Scientist: The target is a stress-response A/B barrel domain-containing protein from Subtercola, possibly just one domain of it. We start from a 94-residue minibinder.

Target: MIRHVVTFTLADPSPEKRAEQALFVASQLRSLVGVVHEIIALDVVTDVNATPGNAHVALISDYEDQAALDRYQVHPDHVRVSSSIKPFFAARAAIDFEV

Starting binder: SQLEFFSEFFALLEKLKDAGEKEKEEIKKELKELAKDFFKDDPEIAELIEEFVDEGEDPAAIHVAANAAAAGKSAEQVKEQVDDYENGNNDMNI

This is the structural model for those sequences.
């Protein structure tokens, strides 16, 4: 099983606006569960410390194998959601590993 | 608030997908009122989003435009992000 972890830094300089954007981003990512069937599990979390250098949002998701993760990434609903939330991000980092 | 705009605008776009022609007109009016209010300090952006609402056939493209505008993108950048979506050009994997 592959665990896909993605962290996002939000671009807006306002902590209040970033917090609202993070909630919206989380709701959009969670909407993929039950639509993109390759997703075995999906969690979205937000940073609690606001430490400089920390990301603001993290996606933690599980897929059967690499092929399932690849199908997730090209799935039309994933493309739709990623395009809609992309404007809020300044940076993205990802790691994929076996669990 | 931004969150209120995001939630209300998205909910209306979801209703637009299944609406009949009379209901579509009412929903588009509501979408334009929300955009006009939220973007009141940037008339160029407000007018651009209203144009996407009026002319757009795909609610998902309208959603991309509204979110890009809410993120502070310029009118040119909003149009570019909508074009990228419509042409299947997504350079950020999530």
């Amino acid at each position: 099983m592959i665990r896909h972890v993605v962290t996002f830094t939000l671009a807006d300089p306002s902590p209040e606006k970033r917090a609202e954007q993070a909630l919206f981003v989380a709701s959009q990512l969670r909407s993929l569960v039950g639509v993109v069937h390759e997703i075995i599990a999906l969690d979205v979390v937000t940073d609690v410390n606001a430490t400089p250098g920390n990301a603001h949002v993290a996606l933690i998701s599980d897929y059967e194998d690499q092929a399932a993760l690849d199908r997730y990434q090209v799935h039309p609903d994933h493309v739709r959601v990623s395009s809609s939330i992309k404007p809020f991000f300044a940076a993205r980092a990802a790691i994929d590993f076996e669990v | 608030s931004q969150l209120e705009f995001f939630s209300e605008f998205f909910a209306l776009l979801e209703k637009l997908k299944d609406a009949g022609e009379k209901e579509k007109e009412e929903i588009k009016k509501e979408l334009k009122e929300l955009a006009k209010d939220f973007f009141k300090d940037d008339p160029e952006i407000a007018e651009l989003i209203e144009e996407f609402v009026d002319e757009g056939e795909d609610p998902a493209a309208i959603h991309v435009a509204a979110n890009a505008a809410a993120a502070g993108k310029s009118a040119e950048q909003v149009k570019e992000q909508v074009d990228d979506y419509e042409n299947g050009n997504n350079d950020m994997n999530i």

Where is the site?

Colleague: It spans target helices around Phe24 and Pro87, plus neighboring strands. Every structure and effect on binding here is computed, not measured.

Scientist: What does I94A do? The binder's terminal Ile94 packs against target Phe8, Ser82 and Ile85, and its backbone hydrogen-bonds to Tyr72 and His78.

Colleague: It ranks far better and becomes the incumbent, the design to beat. Ala94 keeps Phe8, and its backbone now bonds to target His4, Tyr72 and Ser82. Elsewhere, binder Asp84 gains a salt bridge to target Lys86. A smaller side chain probably lets the chain end settle among polar partners.

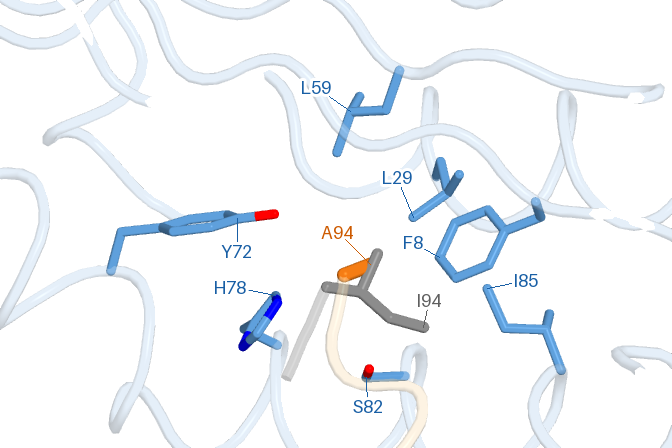
I94A by target Phe8, Tyr72 and Ser82, with the old side chain gray, the new orange and target residues blue. Each close-up shows one of several predicted models, with close polar atoms joined by dashes; the text follows the consensus of the predictions, so the two can differ.

Scientist: And N90H? Binder Asn90 hydrogen-bonds to target Ser82, including its backbone, and leans on Lys86.

Colleague: That swap is predicted to diminish binding sharply. His90 reaches target Val79 and Ser83 instead, and binder Asn93 also loses Ser82. The ring seems to disrupt the loop's anchoring.

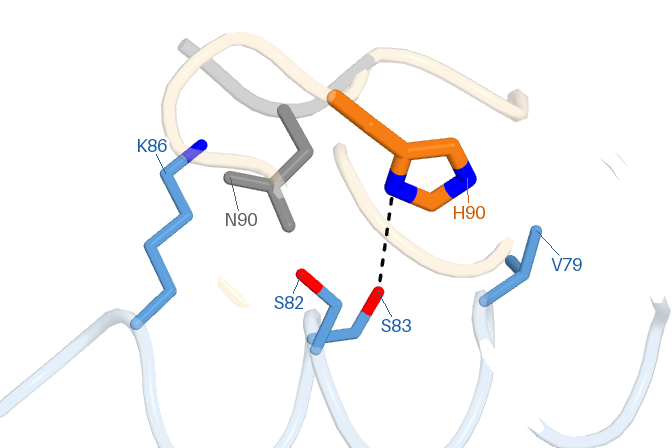
N90H near target Val79, Ser82, Ser83 and Lys86.

Scientist: Take S1W with A94S. Binder Ser1 grazes target Glu20, while Ala94 sits against target Phe8.

Colleague: The pair ranks far worse, with no reliable placement on the target. Without contacts to inspect, I can't blame either swap.

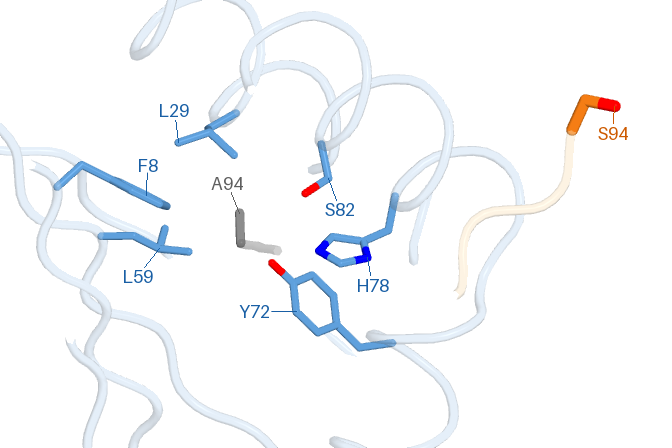
A94S overlaid on the earlier pose, near target Phe8, Tyr72 and Ser82.

Scientist: What about H63M with A68F? In the binder's fourth helix, His63 rests on target Ser84 and Ala68 on target Pro87.

Colleague: They are computed to be strongly unfavorable, and the binding geometry becomes uncertain. Phenylalanine might crowd Pro87, though methionine could contribute too.

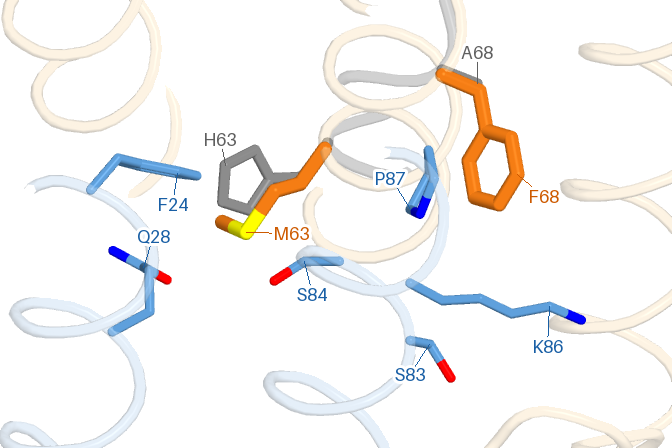
H63M and A68F overlaid on the earlier pose, near target Ser84 and Pro87.

Scientist: Y85L changes a fifth-helix tyrosine that lies against target Ser83. How does it fare?

Colleague: Far worse than the incumbent. Leu85 hardly reaches Ser83, binder Ala60 loses target Arg80, and binder Asn90 loses some contacts. The longer aromatic side chain may support this whole patch.

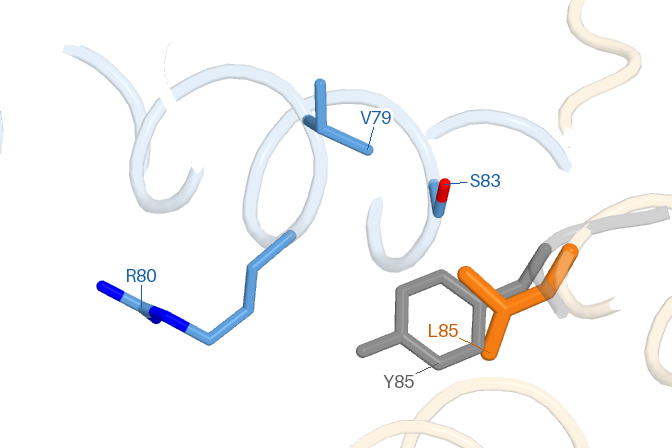
Y85L beside target Val79, Arg80 and Ser83.

Scientist: And S1R, where the binder's serine only brushes target Glu20?

Colleague: It is predicted to diminish binding. Despite its opposite charge, Arg1 forms no salt bridge with Glu20, and binder Gln2 loses its hydrogen bond to the backbone of target Lys17. Perhaps the substitution unsettles the start of the helix.

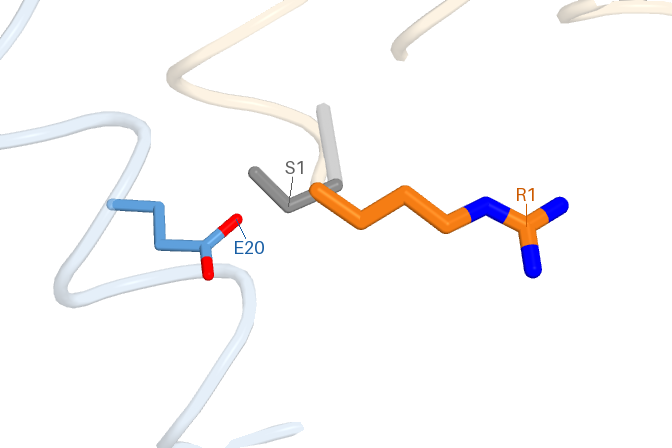
S1R near target Glu20.

Scientist: What does A68E do to the alanine's position against target Pro87?

Colleague: The mutant ranks far worse and has no dependable pose. Together with the phenylalanine mutant, this suggests little room beside Pro87. Burying a charge there could add to the cost.

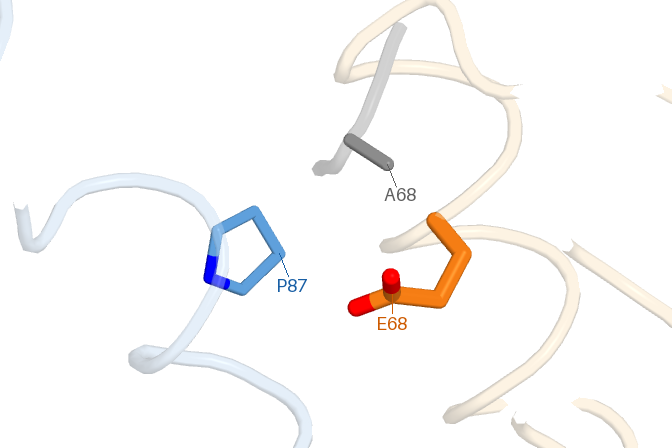
A68E beside target Pro87.

Scientist: Binder Lys73, in a loop, also touches target Pro87. What of K73Y?

Colleague: Predicted binding is essentially unchanged, so lysine stays. Tyr73 keeps the packing and adds a hydrogen bond to Pro87's backbone. That bond may merely replace one to water.

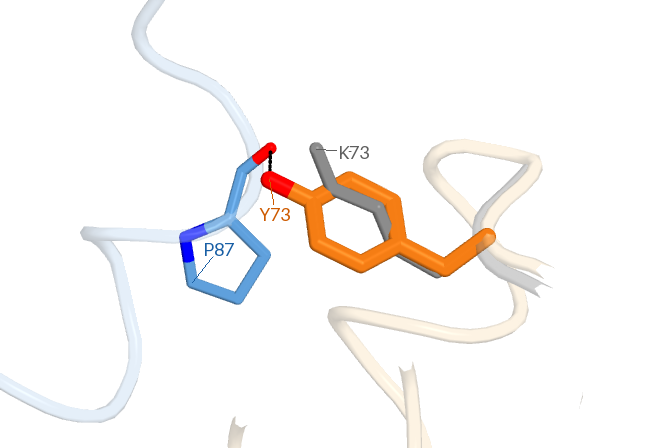
K73Y beside target Pro87.

Scientist: How about Q81F? Binder Gln81, in the fifth helix, only skims target Lys86 and Pro87.

Colleague: It is predicted to boost binding and joins I94A in the incumbent. Phe81 packs against both residues, although binder Asn90 gives up some contacts. An aromatic face plausibly suits the proline ring and lysine's hydrocarbon stem.

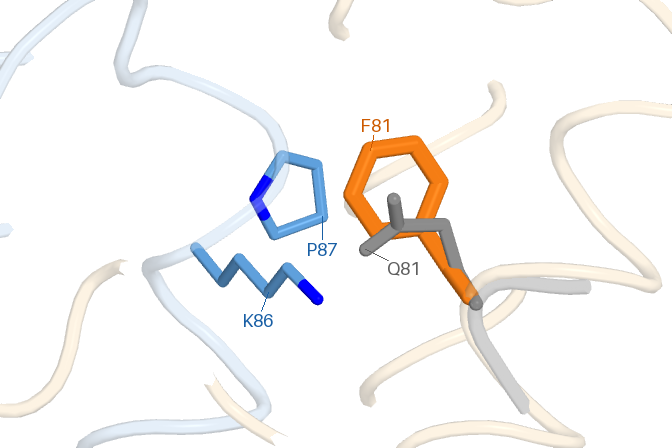
Q81F beside target Lys86 and Pro87.

Scientist: Consider N67K with A94S. Binder Asn67 contacts target Phe24 and Phe88 and hydrogen-bonds to Ser84's backbone. Ala94 still lies on target Phe8.

Colleague: The combination is computed to be highly unfavorable, with no trustworthy pose. Lysine may fit poorly beside those rings. However, both mutants containing A94S lose their pose, so serine is suspect too. Neither swap is isolated.

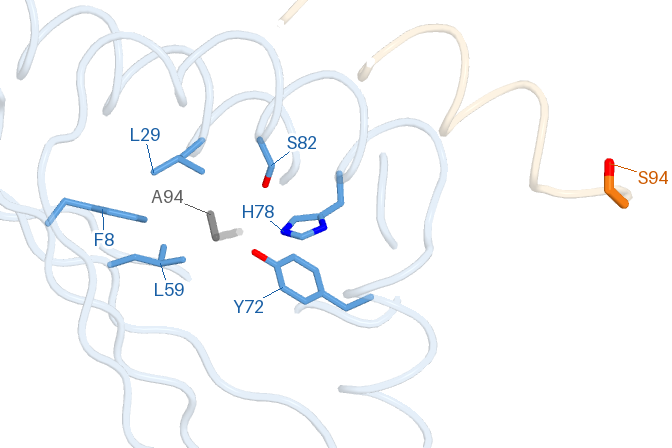
A94S overlaid on the earlier pose, near target Phe8, His78 and Ser82.

Scientist: And V64I, at the fourth-helix valine touching target Ser83?

Colleague: It ranks about level, so valine remains. Ile64 also reaches target Ser84, but an extra carbon against small polar residues probably offers little.

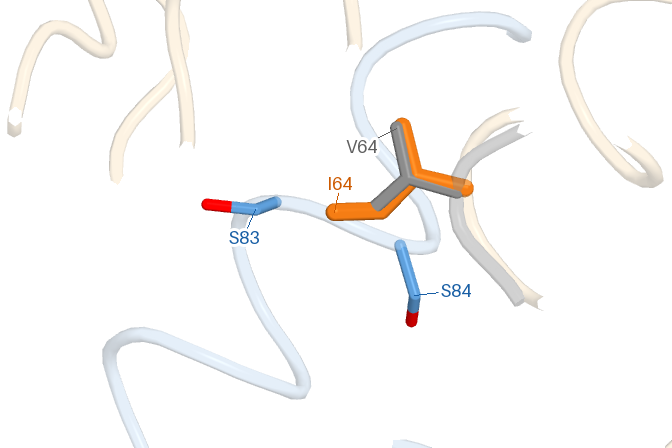
V64I beside target Ser83 and Ser84.

Scientist: Binder Ser7, in the first helix, has no consistent target contact. What does S7L bring?

Colleague: It is computed to be neutral and isn't kept. Leu7 does pack on target Phe24, and the contacts don't explain why that earns nothing.

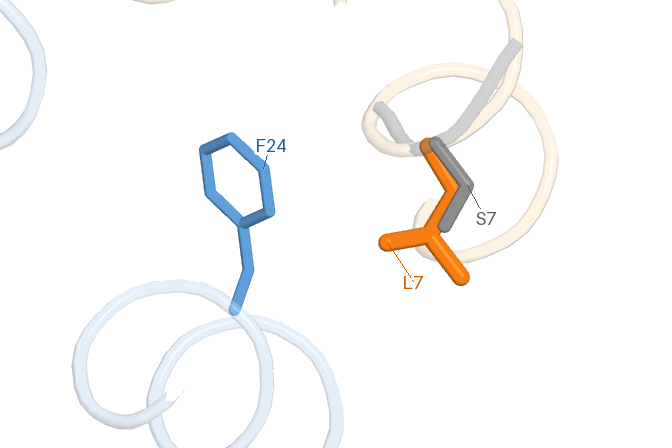
S7L near target Phe24.

Scientist: What about K17R? The binder's Lys17 sits near target Arg80, another positive charge.

Colleague: The ranking hardly moves, and the incumbent stands. Arginine keeps the like charges close, so any repulsion presumably persists.

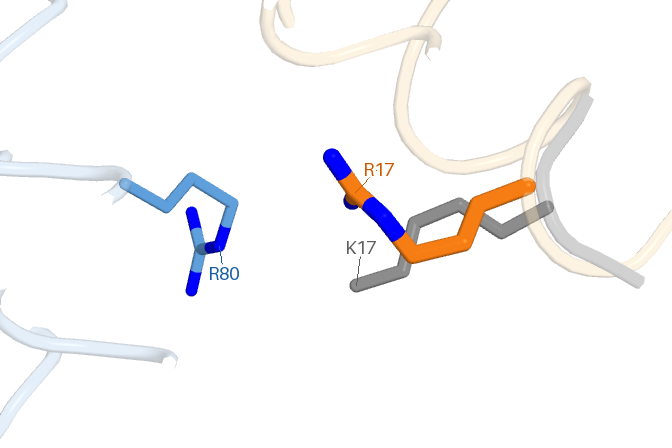
K17R near target Arg80.

Scientist: And S1V, again at the serine grazing target Glu20?

Colleague: That ranks worse. Val1 makes just as little contact, so the interface gives no clear reason. Serine often caps the start of a helix, and losing that could explain both valine and arginine.

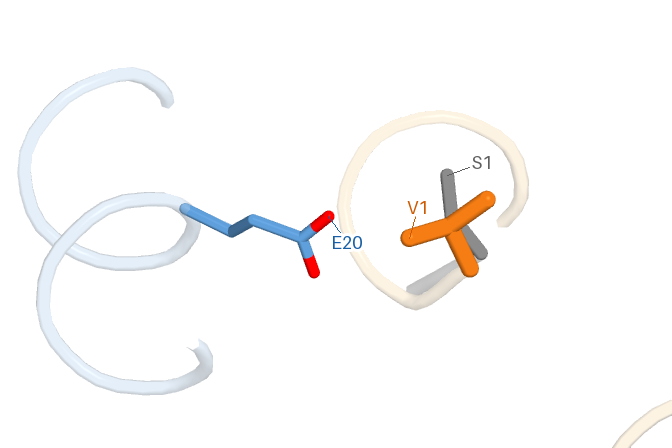
S1V near target Glu20.

Scientist: What happens with L3H and N93Y? Binder Leu3 packs on target Glu20 and Leu23. Binder Asn93 hydrogen-bonds to target Ser82 and, through its backbone, to Arg92.

Colleague: Together they are computed to be unfavorable. His3 loses Leu23 and scarcely meets Glu20. Tyr93 keeps the backbone bond and packs on target Gln73 and Arg92, but drops Ser82. Either the lost nonpolar packing or the lost hydrogen bond could be responsible.

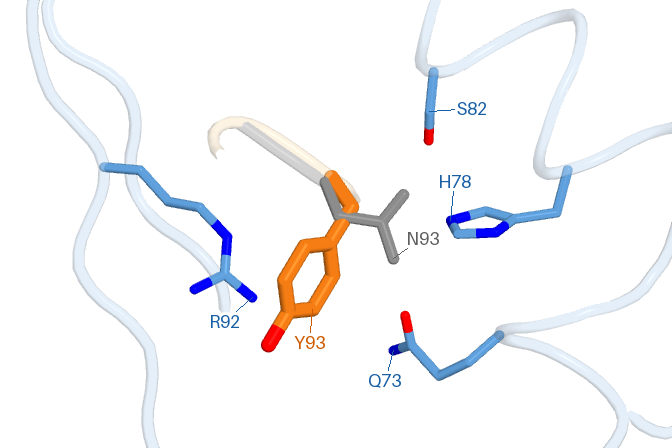
N93Y near target Gln73, Ser82 and Arg92.

Scientist: And F6L with H63Q? Binder Phe6 lies against target Gln21, Phe24 and Phe88, and His63 against target Ser84.

Colleague: The pair is predicted to boost binding and is carried forward. Leu6 retains both phenylalanines, while binder Phe10 gains contact with target Phe24. Gln63 keeps Ser84 and adds a hydrogen bond to target Gln28. Better nonpolar fit, the new bond or both may account for the gain.

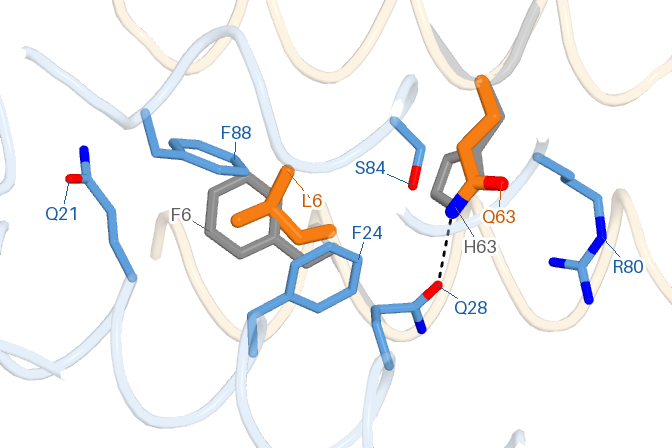
F6L and H63Q near target Phe24, Gln28, Ser84 and Phe88.

Scientist: Which design comes out best overall?

Colleague: That last mutant, carrying F6L, H63Q, Q81F and I94A. It ranks far better than the start, with a confidently predicted interface.

Final binder: SQLEFLSEFFALLEKLKDAGEKEKEEIKKELKELAKDFFKDDPEIAELIEEFVDEGEDPAAIQVAANAAAAGKSAEQVKEFVDDYENGNNDMNA

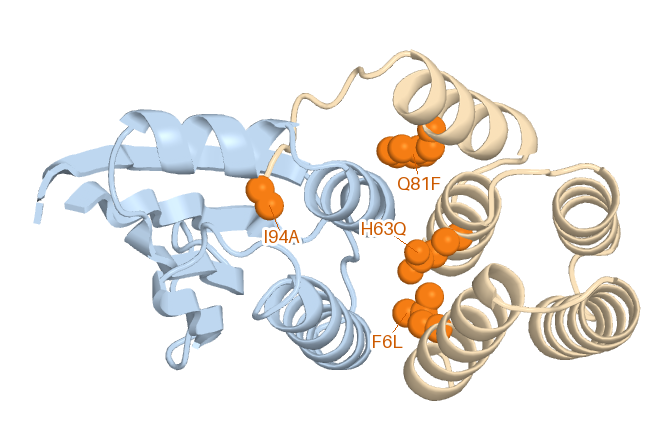
The final complex, with the target pale blue, the binder pale orange and side chains that differ from the start as orange spheres.

Scientist: So what does this target want from a binder?

Colleague: The predictions favor a small terminal residue, Ala94, against target Phe8, with its backbone bonding to target His4, Tyr72 and Ser82. In the binder's preceding loop, Asn90 and Asn93 also hold Ser82, while binder Asp84 and Asp91 pair with target Lys86.

Along the helices, they favor aromatic binder residues at 81, over target Lys86 and Pro87, and at 85, against target Ser83, but a small alanine at 68. Nonpolar binder Leu3, Leu6 and Phe10 cover the patch around target Phe24, while binder Gln63 and Asn67 supply hydrogen bonds to target Gln28 and Ser84. Support for positions 3, 6, 63, 67 and 93 comes only from paired swaps.

The predictions argue against bulk or charge at binder position 68, leucine at 85, histidine at 90, isoleucine and possibly serine at 94, and replacing Ser1. Extra contacts alone, as at binder positions 7, 64 and 73, bring no computed gain.